The target was RsfS from Saprospirales, a ribosomal silencing factor. The site spanned strand residues and neighboring loops and helices, with exposed aromatic and aliphatic side chains bordered by charged ones. The binder was a nanobody, numbered here sequentially along its chain rather than by an antibody scheme. All complexes were modeled, so structures and binding outcomes alike were predictions, not measurements.

Target sequence: MFESLSFNETIVESIREIKGKDIVLIDLRELHDRPTEFFIICSGDSHTQIKAIAENIHRRVKEFREELPYAVEGKEQSKWILMDYFSTVVHVFHPESREFYELEELWSDGRVKEYENED

Starting nanobody: QVQLVESGGGLVQAGDSLRLSCAASGRTFIFKGRGWFRQALGKEREFVAVIDWLGTNTYYTDSVKGRFTISRDNAKNTVYLQMNSLKPEDTAVYYCARLKDLPLEGIESPEQYDYWGQGTQVTVSS

This is the structural model for those sequences.
């Protein structure tokens, strides 16, 4: 499965594998003020799940795309983990943090793709 | 080499305005909060203002609320401090700093910041 996935699809499937929820991709490439080309945003229900999602992303992207992140921030508190892959920045949120920061509203001028949650 | 560079300080009269700039070199500054501290002669460095990387959450110390505005331009990797209605008690060296963590927590404590600029002098005469 992973072998045929694009870079962003590899990240999305890595989130799904750990049962990450509410996965959104925001395509920022048409925005002048863009901090990067893509955001991938998801939620985990606990600090442990948020860490596990981030760890699985790191493992699968390294394994199938041979890429390492430029930076990983927020692992210590695990309320919001940011993984910077240069053209794609991944955000793994606790739901309270996601609601507070409103990233999706701030960047709503981007092209949004929502992924269905798995049962 | 990653660094923070403050500019825009100077000597002004009470009631004047100044705008300080904090330019960063390095991608990781884009995704972290940035704050301003100040240190008057013979005093401890004190918190002034902080802005998160999104530019939407800001906090100010009470003595500057309504007079100072923090903002950021991520395309230039620069944070600004607009200082209006300056008072002699605003006289200090102003330091820019990067917050260690993504959430705005513990923001008044200097130990929550991991990179510091060299400082820029602001002097407000009566």
């Amino acid at each position: 499965m992973f072998e045929s996935l694009s870079f962003n699809e590899t990240i999305v499937e890595s989130i799904r594998e750990i049962k990450g929820k509410d996965i959104v991709l925001i395509d920022l490439r048409e925005l002048h003020d863009r901090p990067t080309e893509f955001f991938i945003i998801c939620s985990g229900d606990s600090h442990t799940q948020i860490k596990a999602i981030a760890e699985n992303i790191h493992r699968r992207v390294k394994e199938f795309r041979e890429e390492l992140p430029y930076a990983v921030e927020g692992k210590e508190q695990s309320k919001w983990i940011l993984m910077d892959y240069f053209s794609t920045v991944v955000h793994v949120f606790h739901p309270e943090s996601r609601e507070f920061y409103e990233l999706e509203e701030l960047w709503s001028d981007g092209r949004v793709k929502e992924y269905e949650n798995e049962d | 080499q990653v660094q923070l560079v403050e500019s825009g300080g100077g000597l002004v009269q009470a009631g004047d305005s100044l705008r300080l700039s904090c330019a960063a070199s390095g991608r990781t500054f884009i995704f972290k909060g940035r704050g301003w501290f100040r240190q008057a002669l013979g005093k401890e460095r004190e918190f002034v203002a902080v802005i998160d990387w999104l530019g939407t959450n800001t906090y100010y110390t009470d003595s500057v609320k309504g007079r100072f505005t923090i903002s950021r331009d991520n395309a230039k990797n620069t944070v600004y401090l607009q200082m209006n209605s300056l008072k002699p008690e605003d006289t200090a060296v102003y330091y820019c700093a990067r917050l260690k963590d993504l959430p705005l927590e513990g923001i008044e404590s200097p130990e929550q910041y991991d990179y510091w600029g060299q400082g820029t002098q602001v002097t407000v005469s009566s």

Each step mutated the baseline, meaning the best design up to that point. Mutated positions always belong to the binder.

## Step 1: K100->R

K100, in CDR3, had no consistent contact with the target. The K100->R variant was built from the baseline and was predicted to bind about equally well. Arginine found no steady partner either, which probably made the like-charged swap neutral, though binder R27 lost its packing against target D84. Lysine stayed.

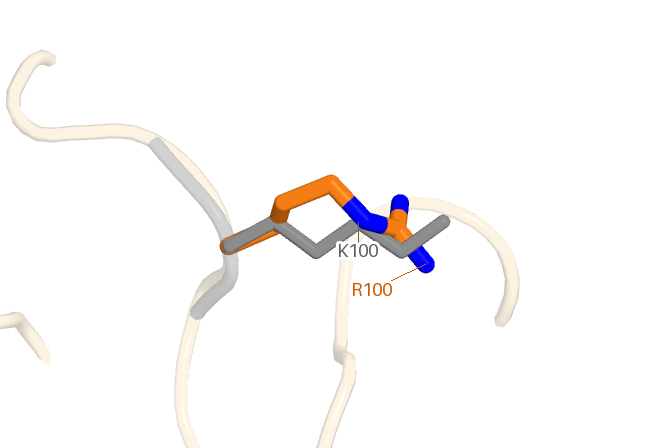
K100->R, with no target residue near enough to draw; close-ups show old side chains in gray, new ones in orange and target residues in blue. The close-ups each come from a single predicted structure, whose polar contacts are dashed; the discussion ignores those that don't recur across predictions.

## Step 2: R27->L

R27, in CDR1, lay against target Y70, D84 and F86, salt-bridging D84 and hydrogen-bonding to the F86 backbone. By the model's reckoning, R27->L bound more weakly than the baseline. It could not be placed reliably, probably because leucine can make neither polar interaction. Arginine stayed.

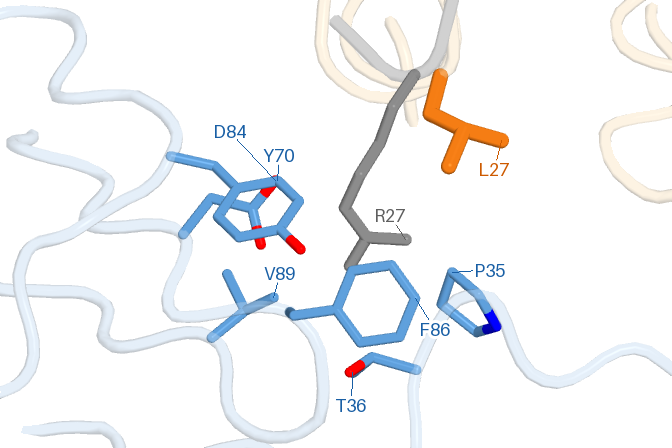
R27->L laid onto the earlier pose, near target Y70, D84 and F86.

## Step 3: F31->T

F31, in CDR1, rested on target P35, L82 and V89. My read of the prediction for F31->T was a large loss in affinity. No dependable binding position emerged. Small, polar threonine presumably could not cover this hydrophobic patch, and the mutation was dropped.

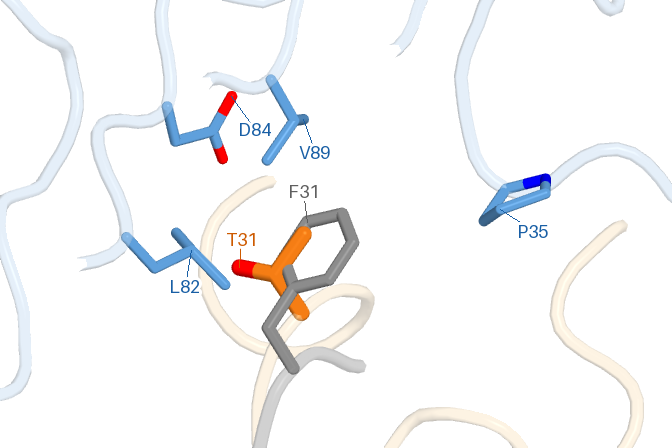
F31->T beside target P35, L82, D84 and V89.

## Step 4: F31->L + L54->P

F31 covered that same patch, while L54, in CDR2, met target Y101, L103 and L106. The binder carrying F31->L + L54->P was predicted to underperform the baseline. Its placement was uncertain. Leucine may have been a poor substitute for the flat ring, but the two effects could not be separated, and neither mutation was kept.

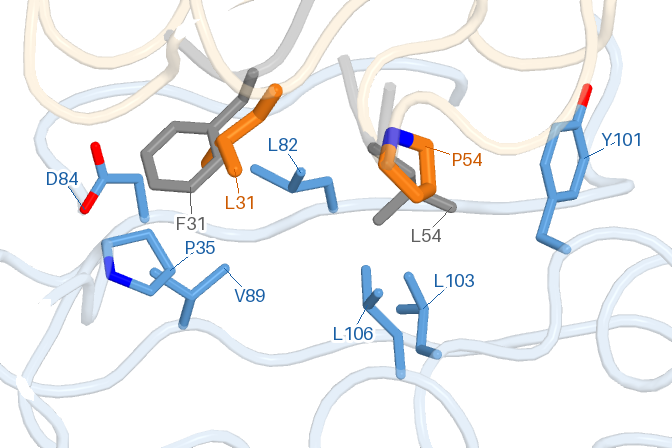
F31->L + L54->P among target P35, L82, V89, Y101, L103 and L106.

## Step 5: D52->N + L102->V

D52, in CDR2, grazed target Y101, and L102, in CDR3, leaned on target E73, W80 and L82. Toward the target, D52->N + L102->V was predicted to be much the weaker binder. Without a reliable complex, the lost charge and the shorter, branched side chain both remained suspects. Both were dropped.

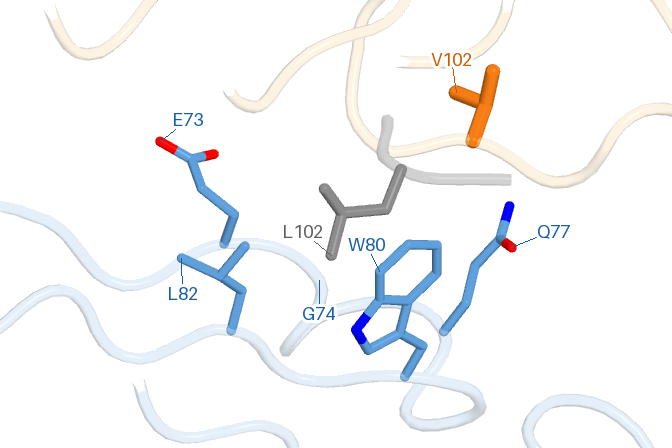
L102->V laid onto the earlier pose, near target E73, W80 and L82.

## Step 6: F31->S + P103->A

F31 sat on its hydrophobic patch, and CDR3's P103 only brushed target Q77 and Y101. The model rated F31->S + P103->A far weaker than the baseline and gave it no trustworthy placement. Given step 3, losing the ring was the likelier cause. The baseline stood.

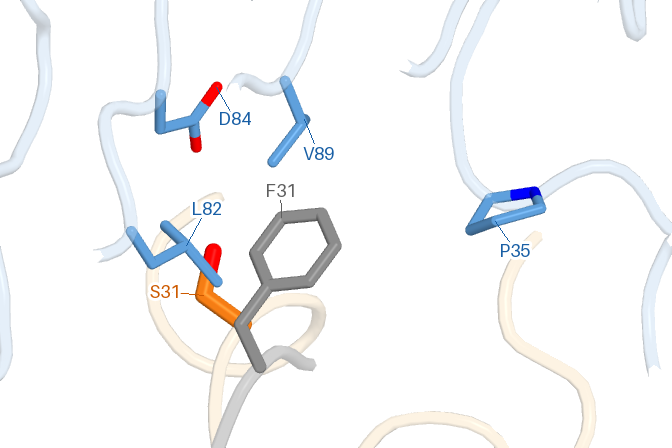
F31->S beside target P35, L82, D84 and V89.

## Step 7: W53->Q + K100->Y

W53, in CDR2, nestled among target F39, W80, H91 and L103, while K100 had no steady partner. I read the prediction for W53->Q + K100->Y as a steep drop in affinity. The binding position was unresolved. Putting polar glutamine in a largely aromatic hollow was the probable cause, though it was not tested alone. Neither mutation was kept.

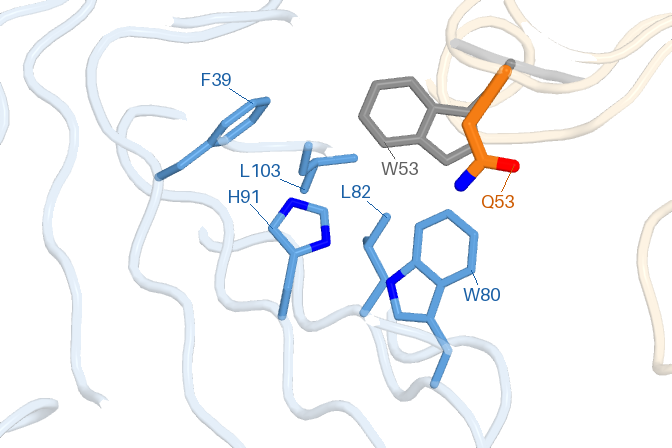
W53->Q laid onto the earlier pose, among target F39, W80, H91 and L103.

## Step 8: D101->N + P103->A

In CDR3, D101 lightly touched target Q77, and P103 skimmed target Q77 and Y101. The binder carrying D101->N + P103->A outperformed the baseline in predicted binding. N101 had no consistent contact and A103 only grazed target Y101, so contacts did not explain the gain. Removing a charge or freeing the backbone may have helped. Both mutations entered the baseline.

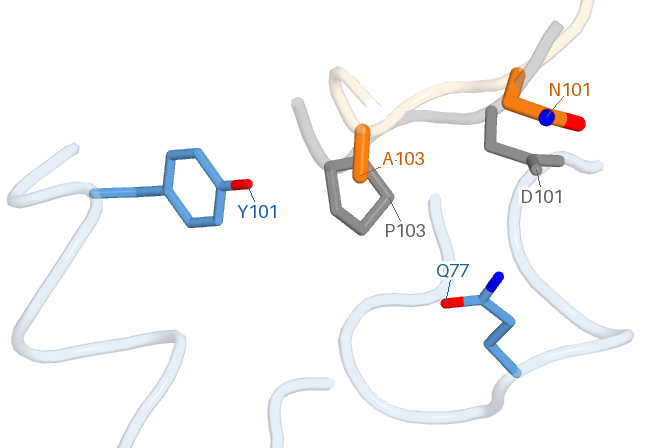
D101->N + P103->A near target Q77 and Y101.

## Step 9: T56->W + N57->I

In CDR2, T56 brushed target L106 and N57 lay against target F100. Built from the new baseline, T56->W + N57->I was predicted to bind much more weakly. No convincing complex formed in the model. Tryptophan may have crowded the target's helical edge, or isoleucine may have distorted the binder's loop. Both were dropped.

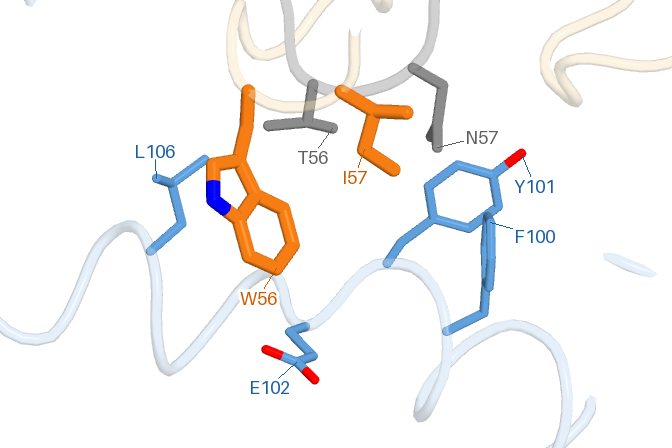
T56->W + N57->I near target F100, Y101, E102 and L106.

## Step 10: L102->P

L102 now contacted target W80 and L82. By the model's reckoning, L102->P was a stronger binder than the baseline. Proline met target E73 and W80, and its neighbors engaged: N101 with target Q77, A103 with target Y101, and the L104 backbone through a hydrogen bond to that tyrosine. Proline probably held CDR3 in a shape that suited the site, and it was carried forward.

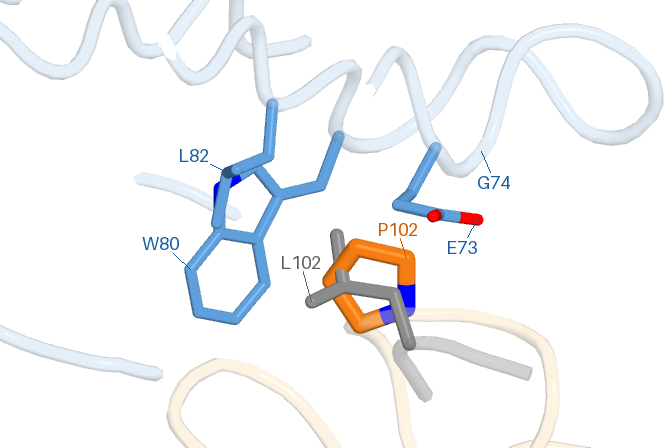
L102->P beside target E73, G74, W80 and L82.

## Step 11: L54->P + Y59->L

L54 touched target Y101, L103, L106 and W107, while CDR2's Y59 barely reached target F100. The prediction for L54->P + Y59->L read as a gain in affinity. P54 retained those contacts except target Y101, L59 had no steady partner, and binder W53 traded target H91 for F39. Proline may have reshaped CDR2 usefully, although neither mutation was isolated. Both were kept, casting more suspicion on F31->L in step 4.

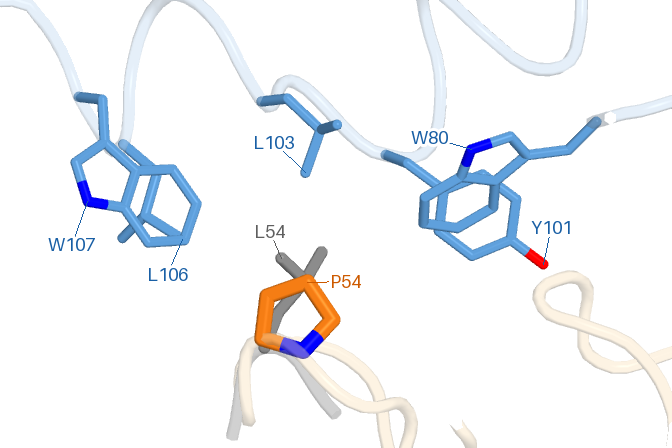
L54->P near target Y101, L103, L106 and W107.

## Step 12: P54->L + P102->V

P54 rested on target L103, L106 and W107, and P102 on target E73 and W80. With P54->L + P102->V, the binder fell far short of the baseline in predicted affinity. L54 regained target Y101 but lost W107, and V102 added target L82. Meanwhile, binder N101 and E105 lost packing against target Q77, and E105 also against K79. Loop shape seemed to matter more than added hydrophobic contact, and both prolines stayed.

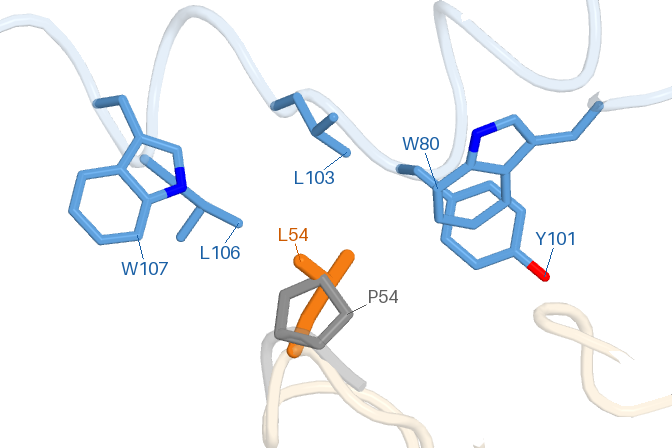
P54->L near target Y101, L103, L106 and W107.

## Step 13: F31->L + P102->Y

F31 contacted target P35, L82, D84 and V89, while P102 sat against target E73 and W80. The F31->L + P102->Y variant was predicted to be far weaker than the baseline. It could not be positioned with confidence. Poorer coverage at 31 and excess bulk at 102 were both plausible causes, and neither mutation was kept.

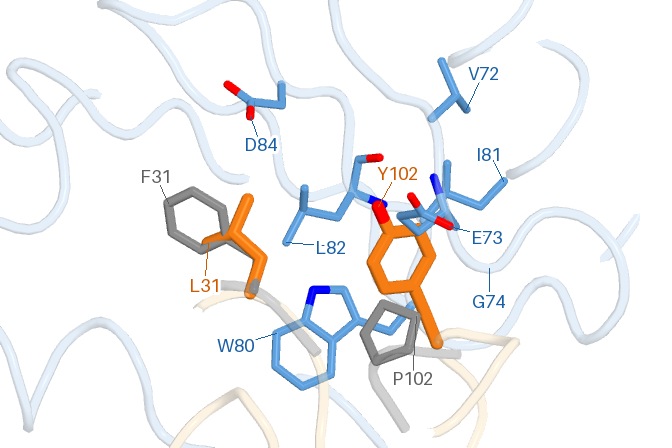
F31->L + P102->Y laid onto the earlier pose, near target E73, W80, L82 and D84.

## Step 14: K32->S + L59->N

K32, in CDR1, formed a salt bridge with target E73, and L59 had no consistent contact. The model rated K32->S + L59->N a much stronger binder than the baseline. Neither new side chain steadily touched the target. Instead, binder R98 took over the E73 salt bridge, and binder T28 went from packing against target Y70 to hydrogen-bonding with it, while P54 lost target L103. Removing lysine may have made room for arginine, but asparagine could also have contributed. Both were carried forward.

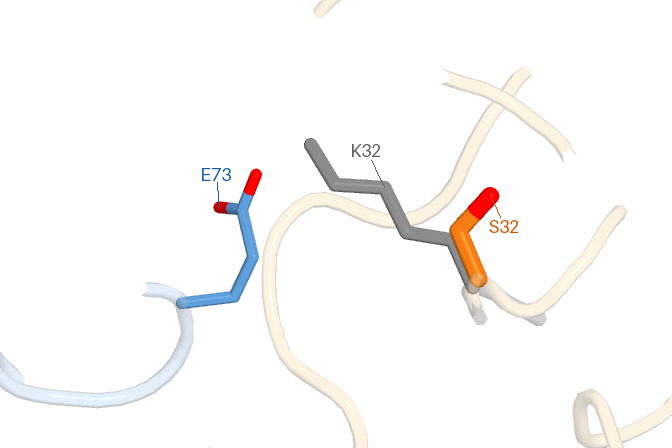
K32->S beside target E73.

## Step 15: F31->L + P102->I

F31 still spanned target P35, L82, D84 and V89, and P102 met target E73 and W80. My read of the prediction for F31->L + P102->I was a large loss in affinity. L31 reached only target L82 and V89. I102 kept proline's partners, but binder N101 lost target G74. Reduced coverage and an altered CDR3 may both have contributed, and the baseline stood.

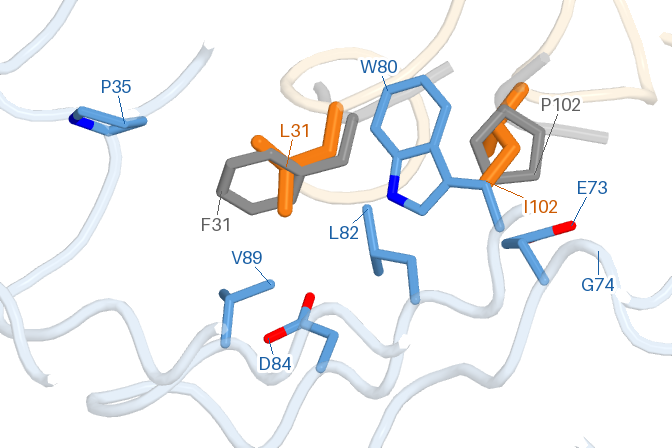
F31->L + P102->I among target P35, E73, W80, L82, D84 and V89.

## Step 16: N57->R + P102->I

N57 lay against target F100 and Y101, and P102 against target E73 and W80. The binder carrying N57->R + P102->I was predicted to underperform the baseline by a wide margin. R57 added a salt bridge to target E102 and a hydrogen bond to the target's F100 backbone. However, I102 traded target E73 for L82, and binder N101 lost target G74 and Q77. This again suggested that CDR3 needed its proline. Both mutations were dropped.

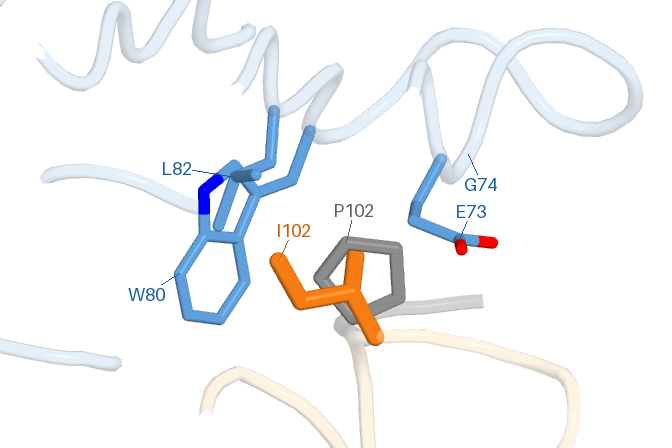
P102->I beside target E73, G74, W80 and L82.

## Step 17: D52->Q + L104->S

D52 grazed target Y101, to which the backbone of CDR3's L104 was hydrogen-bonded. Toward the target, D52->Q + L104->S was predicted to be much the weaker binder. Q52 gained a hydrogen bond to target Y101, but S104 lost the backbone bond and merely brushed target Q77, which binder E105 no longer lay against. The new bond apparently did not offset the disturbance to CDR3. Neither mutation was kept.

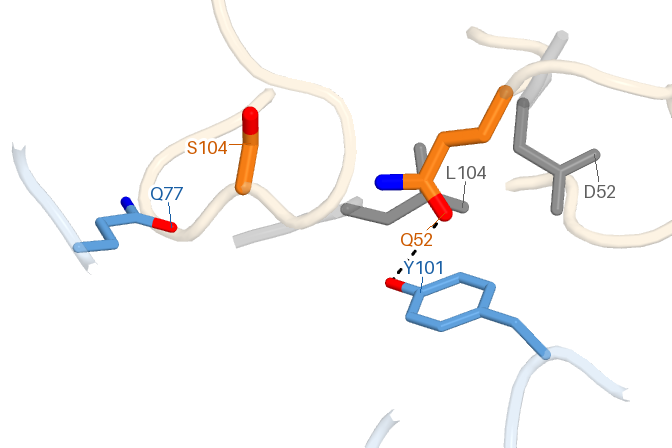
D52->Q + L104->S near target Q77 and Y101.

## What the predictions favored

The best design came from step 14. It carried K32->S + L54->P + Y59->N + D101->N + L102->P + P103->A, had a confidently modeled interface, and was predicted to bind far better than the start.

Final nanobody: QVQLVESGGGLVQAGDSLRLSCAASGRTFIFSGRGWFRQALGKEREFVAVIDWPGTNTNYTDSVKGRFTISRDNAKNTVYLQMNSLKPEDTAVYYCARLKNPALEGIESPEQYDYWGQGTQVTVSS

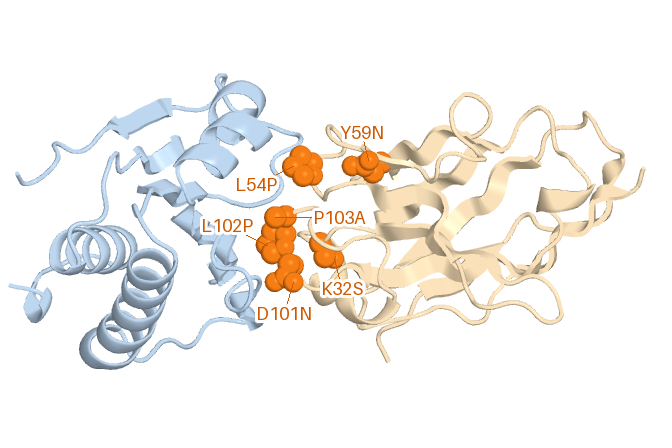
The final complex, with the target pale blue, the binder pale orange and side chains that differ from the start as orange spheres.

In CDR1, the predictions favored arginine at 27 for target D84 and the F86 backbone, and phenylalanine at 31 over target P35, L82 and V89. In CDR2, they favored tryptophan at 53 against target F39, W80 and L103, with compact P54 and T56 on target L106 and N57 beside target F100 and Y101, though only paired mutations tested these positions.

In CDR3, proline at 102 against target E73 and W80 had the most direct support. Around it, N101 and the L104 backbone hydrogen-bonded to target G74 and Y101, respectively, while R98 and E105 paired with target E73 and K79.

The predictions argued against a hydrophobic replacement for R27, smaller side chains at 31, a polar one at 53, and replacing P102. Variants that changed D52 or enlarged 56 or 57 also fared badly, always alongside another mutation. A new hydrogen bond or salt bridge was no guarantee of better predicted affinity when CDR3 lost its fit.